Replacements in a nanobody against the DUF1878 domain-containing protein from Bacillus

The binder covers a patch of the target built from several helices and the loop beside them. Part of the patch is greasy: Phe15, Leu19, Leu40 and Phe44 of the target offer carbon-rich side chains, with Gln18 and Glu22 close by. Another part is charged, because Arg94 and Arg95 lie in a loop next to Pro97 and Glu98. Ile54 and Arg55 of the target complete the area. A binder here therefore has to satisfy both oily and charged neighbors.

The target is a DUF1878 domain-containing protein from Bacillus, and the binder is a nanobody, a single antibody domain that makes contact mostly through three loops, CDR1, CDR2 and CDR3. Both the complexes and the verdicts on binding described here were computed; nothing was measured in a laboratory. Residues are numbered sequentially along each chain, not by an antibody scheme.

Target sequence: MENMELEDRLALIEFRQQLLFENTEFSRFLFETKVTKEQLDRIFDLMDALSEEIREEKLITHSSYEQQIYEIVPAKRGNYHFAESISRILHEGRRWPEVFEHVYGSMEKFKSYLNKK

Starting design: EVQLLESGGGLVQPGGSLRLSCAASGRTLSNVSVAWFRQAPGKERELVSEISHGGLLSYADSVKGRFTISRDNSKNTLYLQMNSLKPEDTAVYYCNAIIYDFITYTDYWGQGTLVTVSS

The predicted pose of the binder on its target:
């Protein structure tokens, strides 16, 4: 049975088509993990808020960051690789690079990735 | 469309200083990610310094403490102050801006300005 208006279904399909068309690491990640446009808008708002907090020299722990991602994408709750990948892939695209660096940059497993010697 | 034009390169002795400028036209850079890259002969282009969308500054380890990135929004111009120059800083320096419209990525580059630090 239809639980969604036809317009909402068409908008979802159009968003997923846009993701395939862009064909970046990030757009493919969003497609594969089934992030919706509404969830992505909220993720971007979160990134802007975190960037401002970092500029204000506030501490953001990886657990705090991860919980905020899970509140946006409840289907991924507990999946810390999902949360890590969002910030890492955005960092690789030079979009809010400070978030991944702040949240994960002191972790030993990411030091070689960040090219710090 | 954005156009980036670098200037300020030249020949300088080790220990000297240069200031690079990147004038932008077509769009303001006040809320976009902007950066300086460099490419030495036979090497891949590398990130030197960046001002993130959120206004945070970053530097490659090899230039930290010697180089300073800044931006003058009233002149729509990005700067790189280079002090204590070394022969290994010899490269073509490129100005870069990255603009996102939602998930759509557009990458803008200048033509480059040559910096030569004599050995």
């Amino acid at each position: 049975m239809e639980n969604m208006e036809l317009e909402d279904r068409l908008a979802l399909i159009e968003f997923r088509q846009q993701l395939l068309f862009e064909n970046t690491e990030f757009s493919r990640f969003l497609f594969e993990t089934k992030v919706t446009k509404e969830q992505l808008d909220r993720i971007f708002d979160l990134m802007d808020a975190l960037s401002e907090e970092i500029r204000e020299e506030k501490l953001i722990t990886h657990s705090s960051y991860e919980q905020q991602i899970y509140e946006i994408v409840p289907a991924k709750r507990g999946n810390y690789h999902f949360a890590e990948s969002i910030s890492r892939i955005l960092h690789e695209g030079r979009r809010w690079p400070e978030v991944f660096e702040h949240v994960y940059g002191s972790m030993e497993k990411f030091k070689s990735y960040l090219n710090k010697k | 469309e954005v156009q980036l034009l670098e200037s300020g390169g030249g020949l300088v002795q080790p220990g000297g200083s240069l200031r690079l400028s990147c004038a932008a036209s077509g769009r303001t850079l006040s809320n976009v990610s902007v950066a300086w890259f460099r490419q030495a002969p036979g090497k891949e282009r590398e990130l030197v310094s960046e001002i993130s969308h959120g206004g945070l500054l970053s530097y490659a380890d090899s230039v930290k403490g010697r180089f300073t990135i800044s931006r003058d929004n009233s002149k729509n111009t990005l700067y790189l102050q280079m002090n204590s120059l070394k022969p290994e800083d010899t490269a073509v320096y490129y100005c870069n801006a990255i603009i996102y419209d939602f998930i759509t990525y557009t990458d803008y580059w200048g033509q480059g300005t040559l910096v030569t630090v004599s050995s």

In the starting design, CDR3 did much of the work. Phe102 lay against the target's Phe15, Lys37, Leu40 and Phe44, and Ile103 against Gln18, Leu19 and Glu22. Glu50 in CDR2 formed a salt bridge with the target's Arg94. This design was the first baseline.

Trial 1 tested two replacements in CDR3, valine in place of Ile98 and leucine in place of Ile103. Computed binding went down by a large margin, and the baseline stayed as it was. In the baseline, Ile98 touched the target's Arg94, while Ile103 sat among Gln18, Leu19 and Glu22. The variant's complex could not be predicted reliably, so its new contacts are unknown. Both replacements kept the side chains greasy, so a loss of oily character does not explain the result; a poorer fit of the altered shapes is a possible reason.

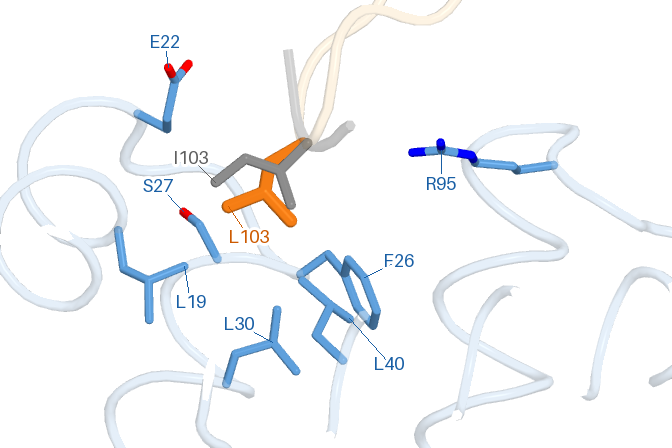
Leucine in place of Ile103 near the target's Leu19, Glu22 and Leu40, with the old side chain in gray, the new one in orange and the target's residues in blue. Each close-up shows one of several predicted models, with close polar atoms joined by dashes; the text follows the consensus of the predictions, so the two can differ.

Trial 2 made two replacements in CDR1, tyrosine in place of Ser33 and threonine in place of Val34. The pair scored above the baseline and became the new baseline. Ser33 and Val34 had both made only marginal contact with the target's Arg94. Tyr33 now lay against that arginine, while Thr34 had no lasting contact with the target. The salt bridge to Arg94 also changed hands, from the binder's Glu50 to its Asp107. The larger, aromatic side chain at position 33 probably helped by covering more of Arg94, although the pair was not tested separately.

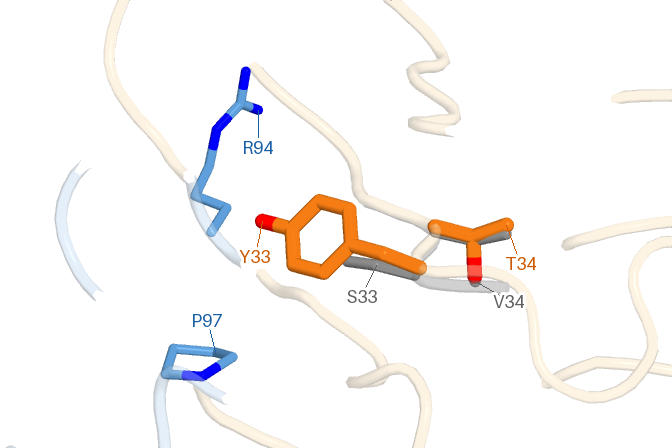
Tyrosine in place of Ser33 and threonine in place of Val34, shown with the target's Arg94 and Pro97.

Trial 3 combined asparagine in place of Ser52 in CDR2 with serine in place of Asn96 in CDR3. This was computed to be strongly unfavorable, and the baseline was kept. Ser52 had rested on the target's Pro97 and hydrogen-bonded to Glu98, and Asn96 had hydrogen-bonded to Arg94. No dependable pose emerged for the variant. Both new side chains are polar, so size may matter more than polarity here: asparagine is bulkier than the serine it replaced, and serine is shorter than the asparagine it replaced.

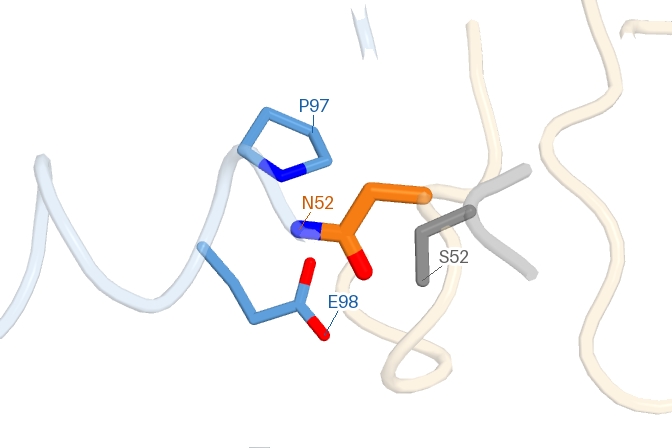
Asparagine in place of Ser52, shown with the target's Pro97 and Glu98.

Trial 4 placed proline in place of Tyr33 in CDR1 and valine in place of Gly54 in CDR2. The variant scored below the baseline and was not carried forward. Pro33 kept only a slight contact with the target's Arg94, where Tyr33 had lain against it. Position 54 still made its backbone hydrogen bond to the target's Arg55. Elsewhere, Ser52 lost its hydrogen bond to Glu98 and Leu56 its contact with Ile54, while Arg94 exchanged its salt bridge with Asp107 for one with Glu50. The losses in CDR2 are a plausible reason for the drop, but the two replacements cannot be told apart.

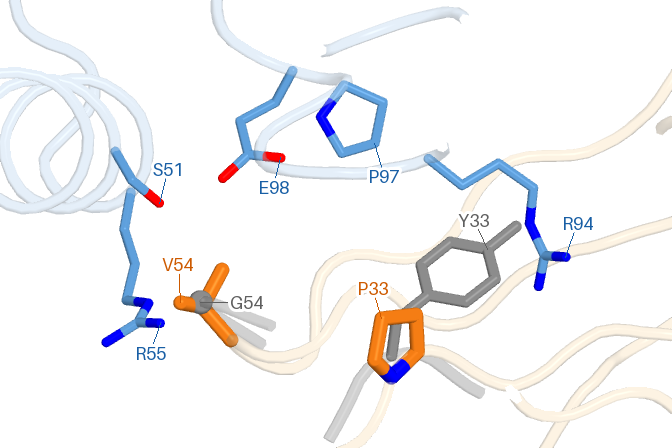
Valine in place of Gly54 and proline in place of Tyr33, shown with the target's Arg55, Arg94, Pro97 and Glu98.

Trial 5 tested tyrosine in place of Ile103 and glycine in place of Asp107, both in CDR3. Computed binding went far down, and the baseline stood. Ile103 had been in contact with the target's Gln18, Leu19 and Glu22, and Asp107 had held the salt bridge to Arg94. The variant gave no trustworthy pose. Tyrosine is much larger than isoleucine and glycine carries no charge, so crowding, a lost ion pair, or both may have been responsible.

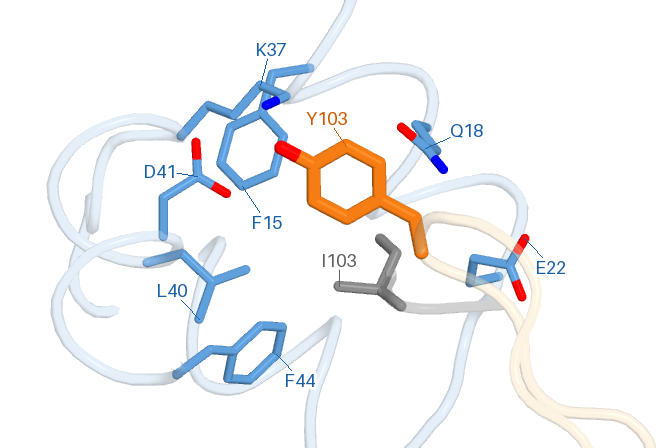
Tyrosine in place of Ile103, laid onto the earlier design's pose, near the target's Phe15, Gln18, Glu22 and Leu40.

Trial 6 put leucine in place of Tyr100 and leucine in place of Asp107. The result fell far below the baseline, which remained in use. Tyr100 had lain against the target's Arg95, and its side chain had hydrogen-bonded to the backbone of Gly93; Asp107 had paired with Arg94. The new contacts could not be read with any confidence. Leucine is neither aromatic nor charged, so it probably could not replace what either residue had offered the arginines.

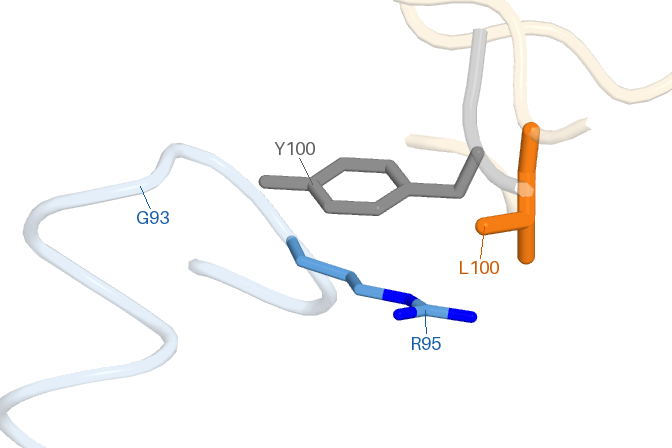
Leucine in place of Tyr100, laid onto the earlier design's pose, with the target's Gly93 and Arg95.

Trial 7 joined glycine in place of Leu56 in CDR2 to isoleucine in place of Phe102 in CDR3. The pair was computed to be highly unfavorable, so neither replacement was kept. Leu56 had touched the target's Ile54, Arg55 and Glu98. Phe102 had contacted Phe15, Gln18, Lys37, Leu40 and Phe44, and its backbone had hydrogen-bonded to Arg95. The variant's pose was too uncertain to interpret. Both positions lost bulk, and one lost an aromatic ring, which would be expected to leave greasy surface less well covered.

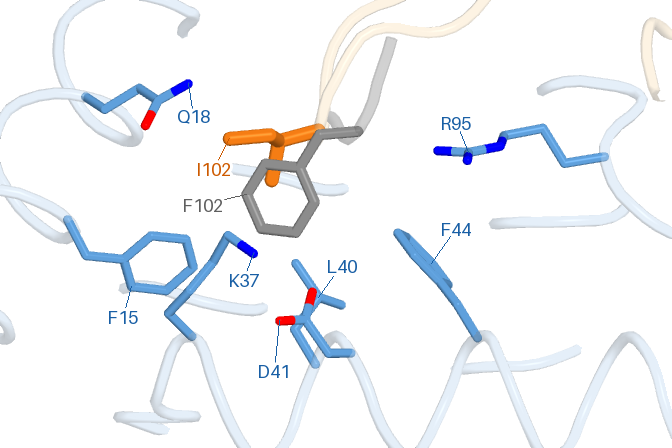
Isoleucine in place of Phe102 near the target's Phe15, Leu40, Phe44 and Arg95.

Trial 8 used proline in place of Tyr33 together with methionine in place of Phe102. It scored far below the baseline and was set aside. This time the pose was readable. Met102 still met the target's Phe15, Lys37 and Leu40 and kept the backbone hydrogen bond to Arg95, but it no longer reached Gln18 or Phe44. Pro33 again made only slight contact with Arg94, whose salt bridge moved from Asp107 back to Glu50. The missing aromatic ring at position 102 is a likely contributor, though the proline may have added to the loss.

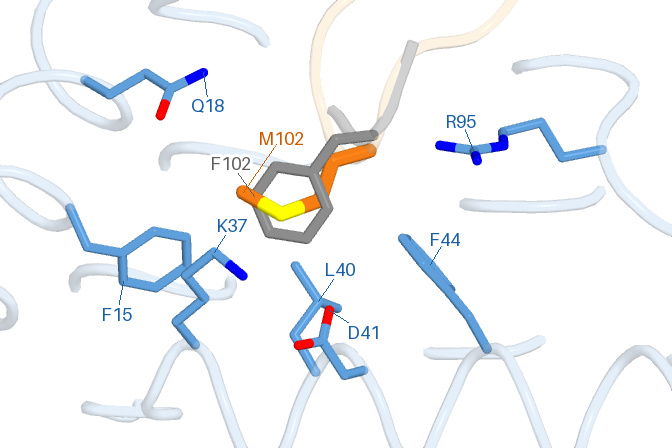
Methionine in place of Phe102 near the target's Phe15, Lys37, Leu40 and Phe44.

Trial 9 tried asparagine in place of Tyr33 and phenylalanine in place of Leu56. Computed binding was essentially unchanged, and the baseline was retained. Asn33 gave up most of the contact with the target's Arg94, and the salt bridge to that arginine passed from Asp107 to Glu50. Phe56 kept all of Leu56's partners: Ile54, Arg55 and Glu98. One replacement may have offset the other, or neither may have mattered much; the contacts do not settle it.

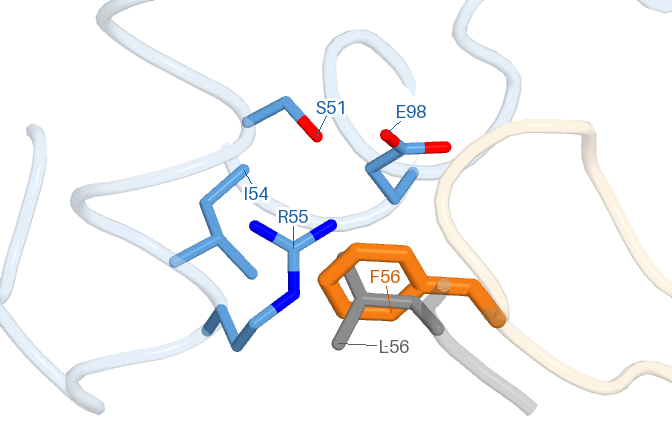
Phenylalanine in place of Leu56, shown with the target's Ile54, Arg55 and Glu98.

Trial 10 tested alanine in place of Ser52 and glutamine in place of Leu56, both in CDR2. The variant scored below the baseline, which did not change. Ala52 still rested on the target's Pro97 but lost the hydrogen bond to Glu98. Gln56 kept its contact with Glu98 and lost those with Ile54 and Arg55. A missing hydrogen bond and a polar side chain in place of a greasy one both fit the decline.

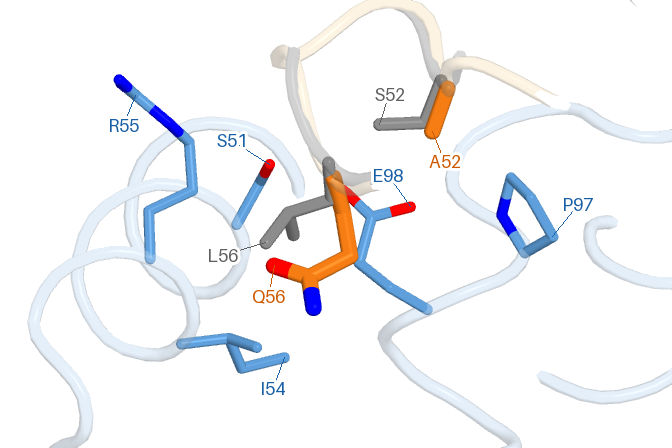
Glutamine in place of Leu56 and alanine in place of Ser52, shown with the target's Ile54, Arg55, Pro97 and Glu98.

Trial 11 paired alanine in place of Ser52 with alanine in place of Thr104 in CDR3. Computed binding went down, and the baseline was left alone. Ala52 again kept Pro97 without the hydrogen bond to the target's Glu98. Thr104 had hydrogen-bonded to Glu22 and lain against it; Ala104 hardly met it. Leu56 also lost its contact with Ile54. Alanine's side chain cannot form hydrogen bonds, which probably accounts for part of the drop.

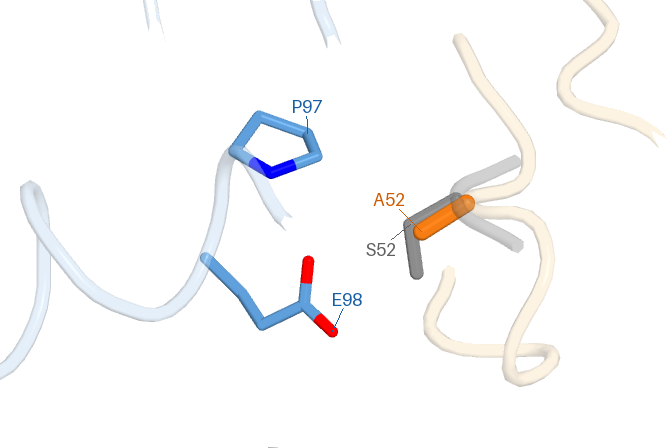
Alanine in place of Ser52, shown with the target's Pro97 and Glu98.

Trial 12 introduced phenylalanine in place of Tyr33 and alanine in place of Leu56. This was computed to be unfavorable by a wide margin, and the baseline held. Phe33 still lay against the target's Arg94, as Tyr33 had. Ala56, by contrast, touched only Glu98 and no longer met Ile54 or Arg55. The small side chain at position 56 is the more visible loss, although the replacements were not separated.

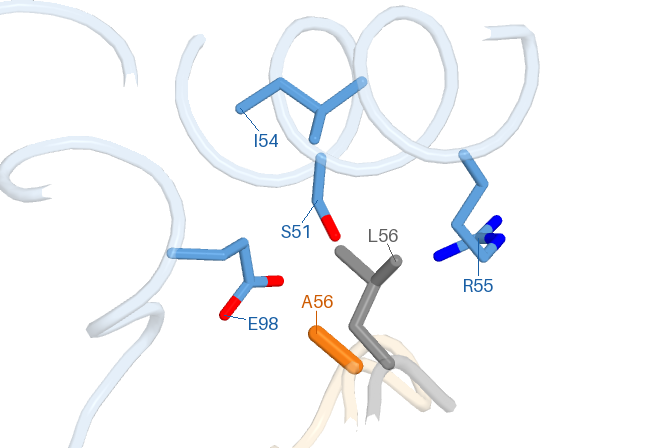
Alanine in place of Leu56, shown with the target's Ile54, Arg55 and Glu98.

Trial 13 combined threonine in place of Ser58 in CDR2 with leucine in place of Tyr100. It scored far below the baseline, so both replacements were dropped. Ser58 had made only a glancing contact with the target's Glu101, whereas Tyr100 had lain against Arg95 and hydrogen-bonded to the backbone of Gly93. The prediction gave no clear placement for the variant. The lost aromatic side chain at position 100 is the likelier cause, since leucine there had also accompanied a large drop in trial 6.

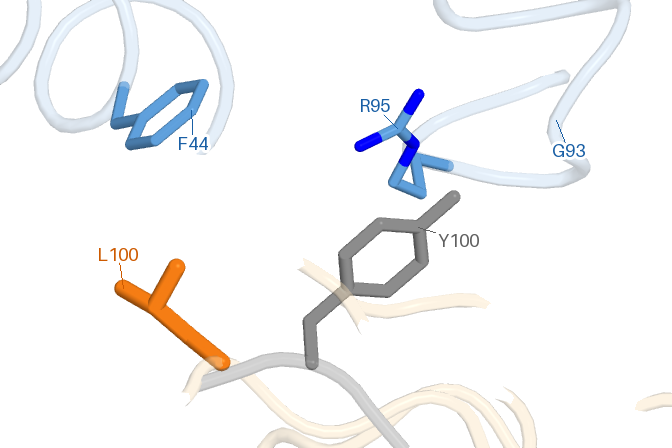
Leucine in place of Tyr100 near the target's Phe44, Gly93 and Arg95.

Trial 14 placed phenylalanine in place of Tyr100 and serine in place of Thr104. Computed binding went up, and both replacements entered the baseline. Phe100 lost the hydrogen bond to the backbone of the target's Gly93 but lay against both Arg94 and Arg95. Ser104 kept the hydrogen bond to Glu22 while giving up the rest of threonine's contact. An aromatic ring can interact well with arginine, which may explain why losing the tyrosine's hydrogen bond did no visible harm.

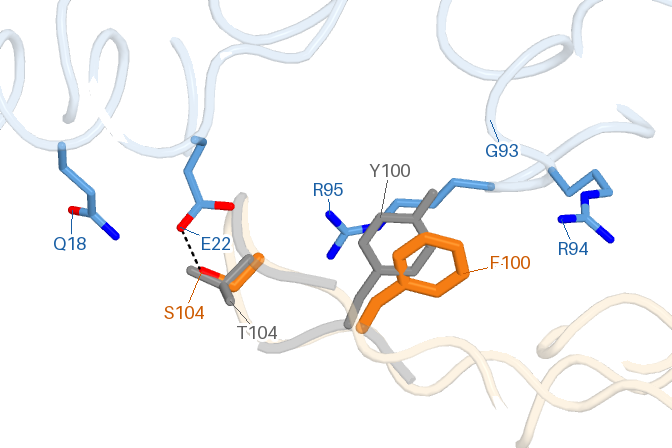
Phenylalanine in place of Tyr100 and serine in place of Thr104, shown with the target's Glu22, Gly93, Arg94 and Arg95.

Trial 15 tested valine in place of Ile98 and valine in place of Ile103. The variant was computed to be far less favorable than the baseline, which stayed in place. Val98 made only faint contact with the target's Gly93 and Arg94. Val103 kept Leu19 and Glu22, lost Gln18, and gained Phe26, Ser27 and a backbone hydrogen bond to Thr24. Phe100 gained contact with Gly93, but the binder's Phe37 lost Arg94 and Phe102 lost Phe44. Valine is smaller than isoleucine, so the loop may have shifted to fill the space at the expense of its neighbors.

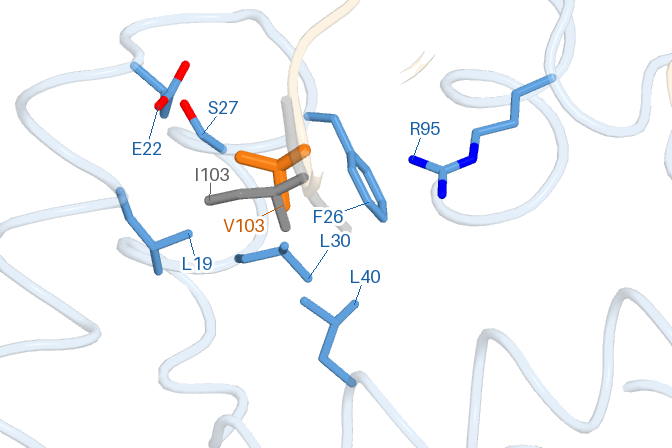
Valine in place of Ile103 near the target's Leu19, Glu22, Phe26 and Ser27.

Trial 16 brought in valine in place of Leu56 and tyrosine in place of Phe102. The pair scored above the baseline and replaced it. Val56 kept the contacts with the target's Ile54, Arg55 and Glu98. Tyr102 kept Phe15, Lys37, Leu40 and Phe44, along with the backbone hydrogen bond to Arg95; it lost Gln18 and gained a hydrogen bond to Asp41. Tyrosine retains the aromatic ring and adds a polar group, so the new hydrogen bond is a reasonable explanation, though valine's share is unknown.

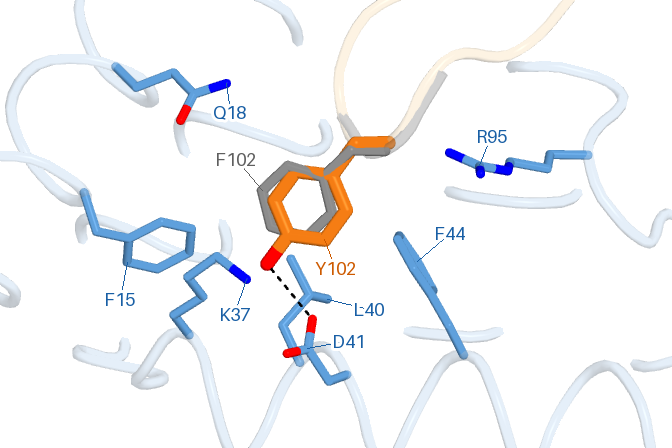
Tyrosine in place of Phe102 near the target's Phe15, Leu40, Asp41 and Phe44.

Trial 17 put arginine in place of Val56 and lysine in place of Ile103. Computed binding went sharply down, and the baseline was unchanged. Val56 had touched the target's Ile54, Arg55 and Glu98, and Ile103 had touched Gln18, Leu19 and Glu22. No firm pose was found for the variant. Each site has an acidic residue nearby, yet also a greasy one, and placing a charge against greasy surface is usually costly.

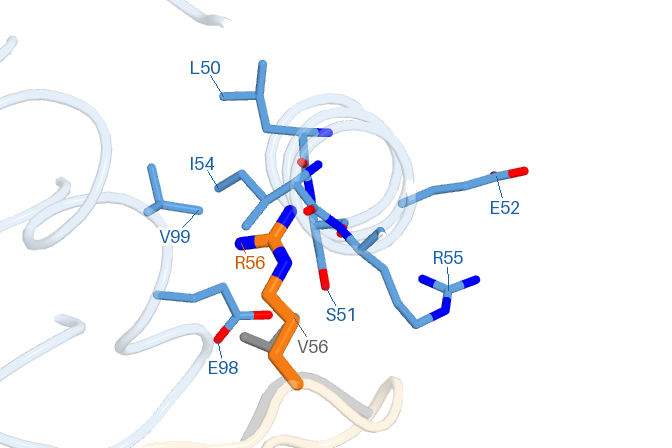
Arginine in place of Val56, laid onto the earlier design's pose, with the target's Ile54, Arg55 and Glu98.

The best design of the run was the baseline set in trial 16. It carried Tyr33, Thr34, Val56, Phe100, Tyr102 and Ser104, and it scored far above the starting design. Its predicted interface also showed Ser58 hydrogen-bonded to the target's Lys117. One blemish was Glu50, which lay against Pro97 but close to the like-charged Glu101.

Best design: EVQLLESGGGLVQPGGSLRLSCAASGRTLSNVYTAWFRQAPGKERELVSEISHGGVLSYADSVKGRFTISRDNSKNTLYLQMNSLKPEDTAVYYCNAIIFDYISYTDYWGQGTLVTVSS

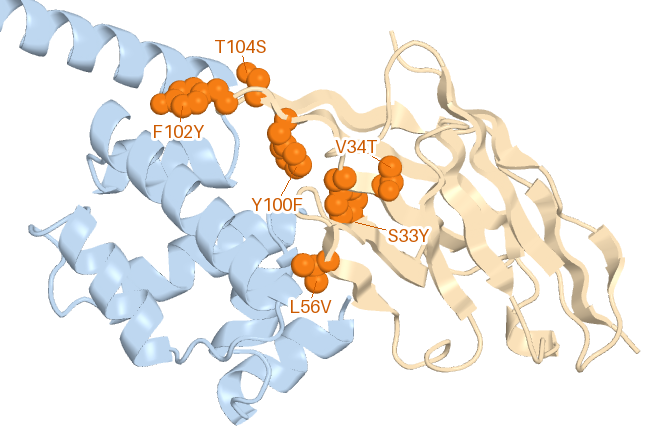
The whole final complex, with the target in pale blue, the binder in pale orange and the side chains that differ from the start as orange spheres.

Taken together, the predictions favor a binder that meets the target's greasy patch with CDR3 and its arginines with aromatic and acidic side chains. Position 102 called for an aromatic residue: phenylalanine served and tyrosine was in the best design, while isoleucine and methionine came with large drops. Position 103 favored isoleucine, since leucine, valine, tyrosine and lysine all accompanied large losses, each alongside a second replacement. Position 100 also favored an aromatic residue, with leucine doing badly in two different pairings. Position 56 accepted leucine, valine or phenylalanine against Ile54 and Arg55; glycine, alanine, glutamine and arginine are best avoided, though each was tested only in a pair.

Small polar side chains suited two other places. Serine at position 52 could hydrogen-bond to Glu98, and serine or threonine at position 104 could do so to Glu22; variants without those groups scored lower. Asn96 and Asp107, both facing Arg94, are worth keeping, but the evidence is weaker because neither was changed alone, and Glu50 could take over the salt bridge from Asp107. Position 33 was more forgiving: tyrosine came in with a gain, yet asparagine, paired with Phe56, scored about level. Proline there is best avoided, as both variants carrying it scored lower.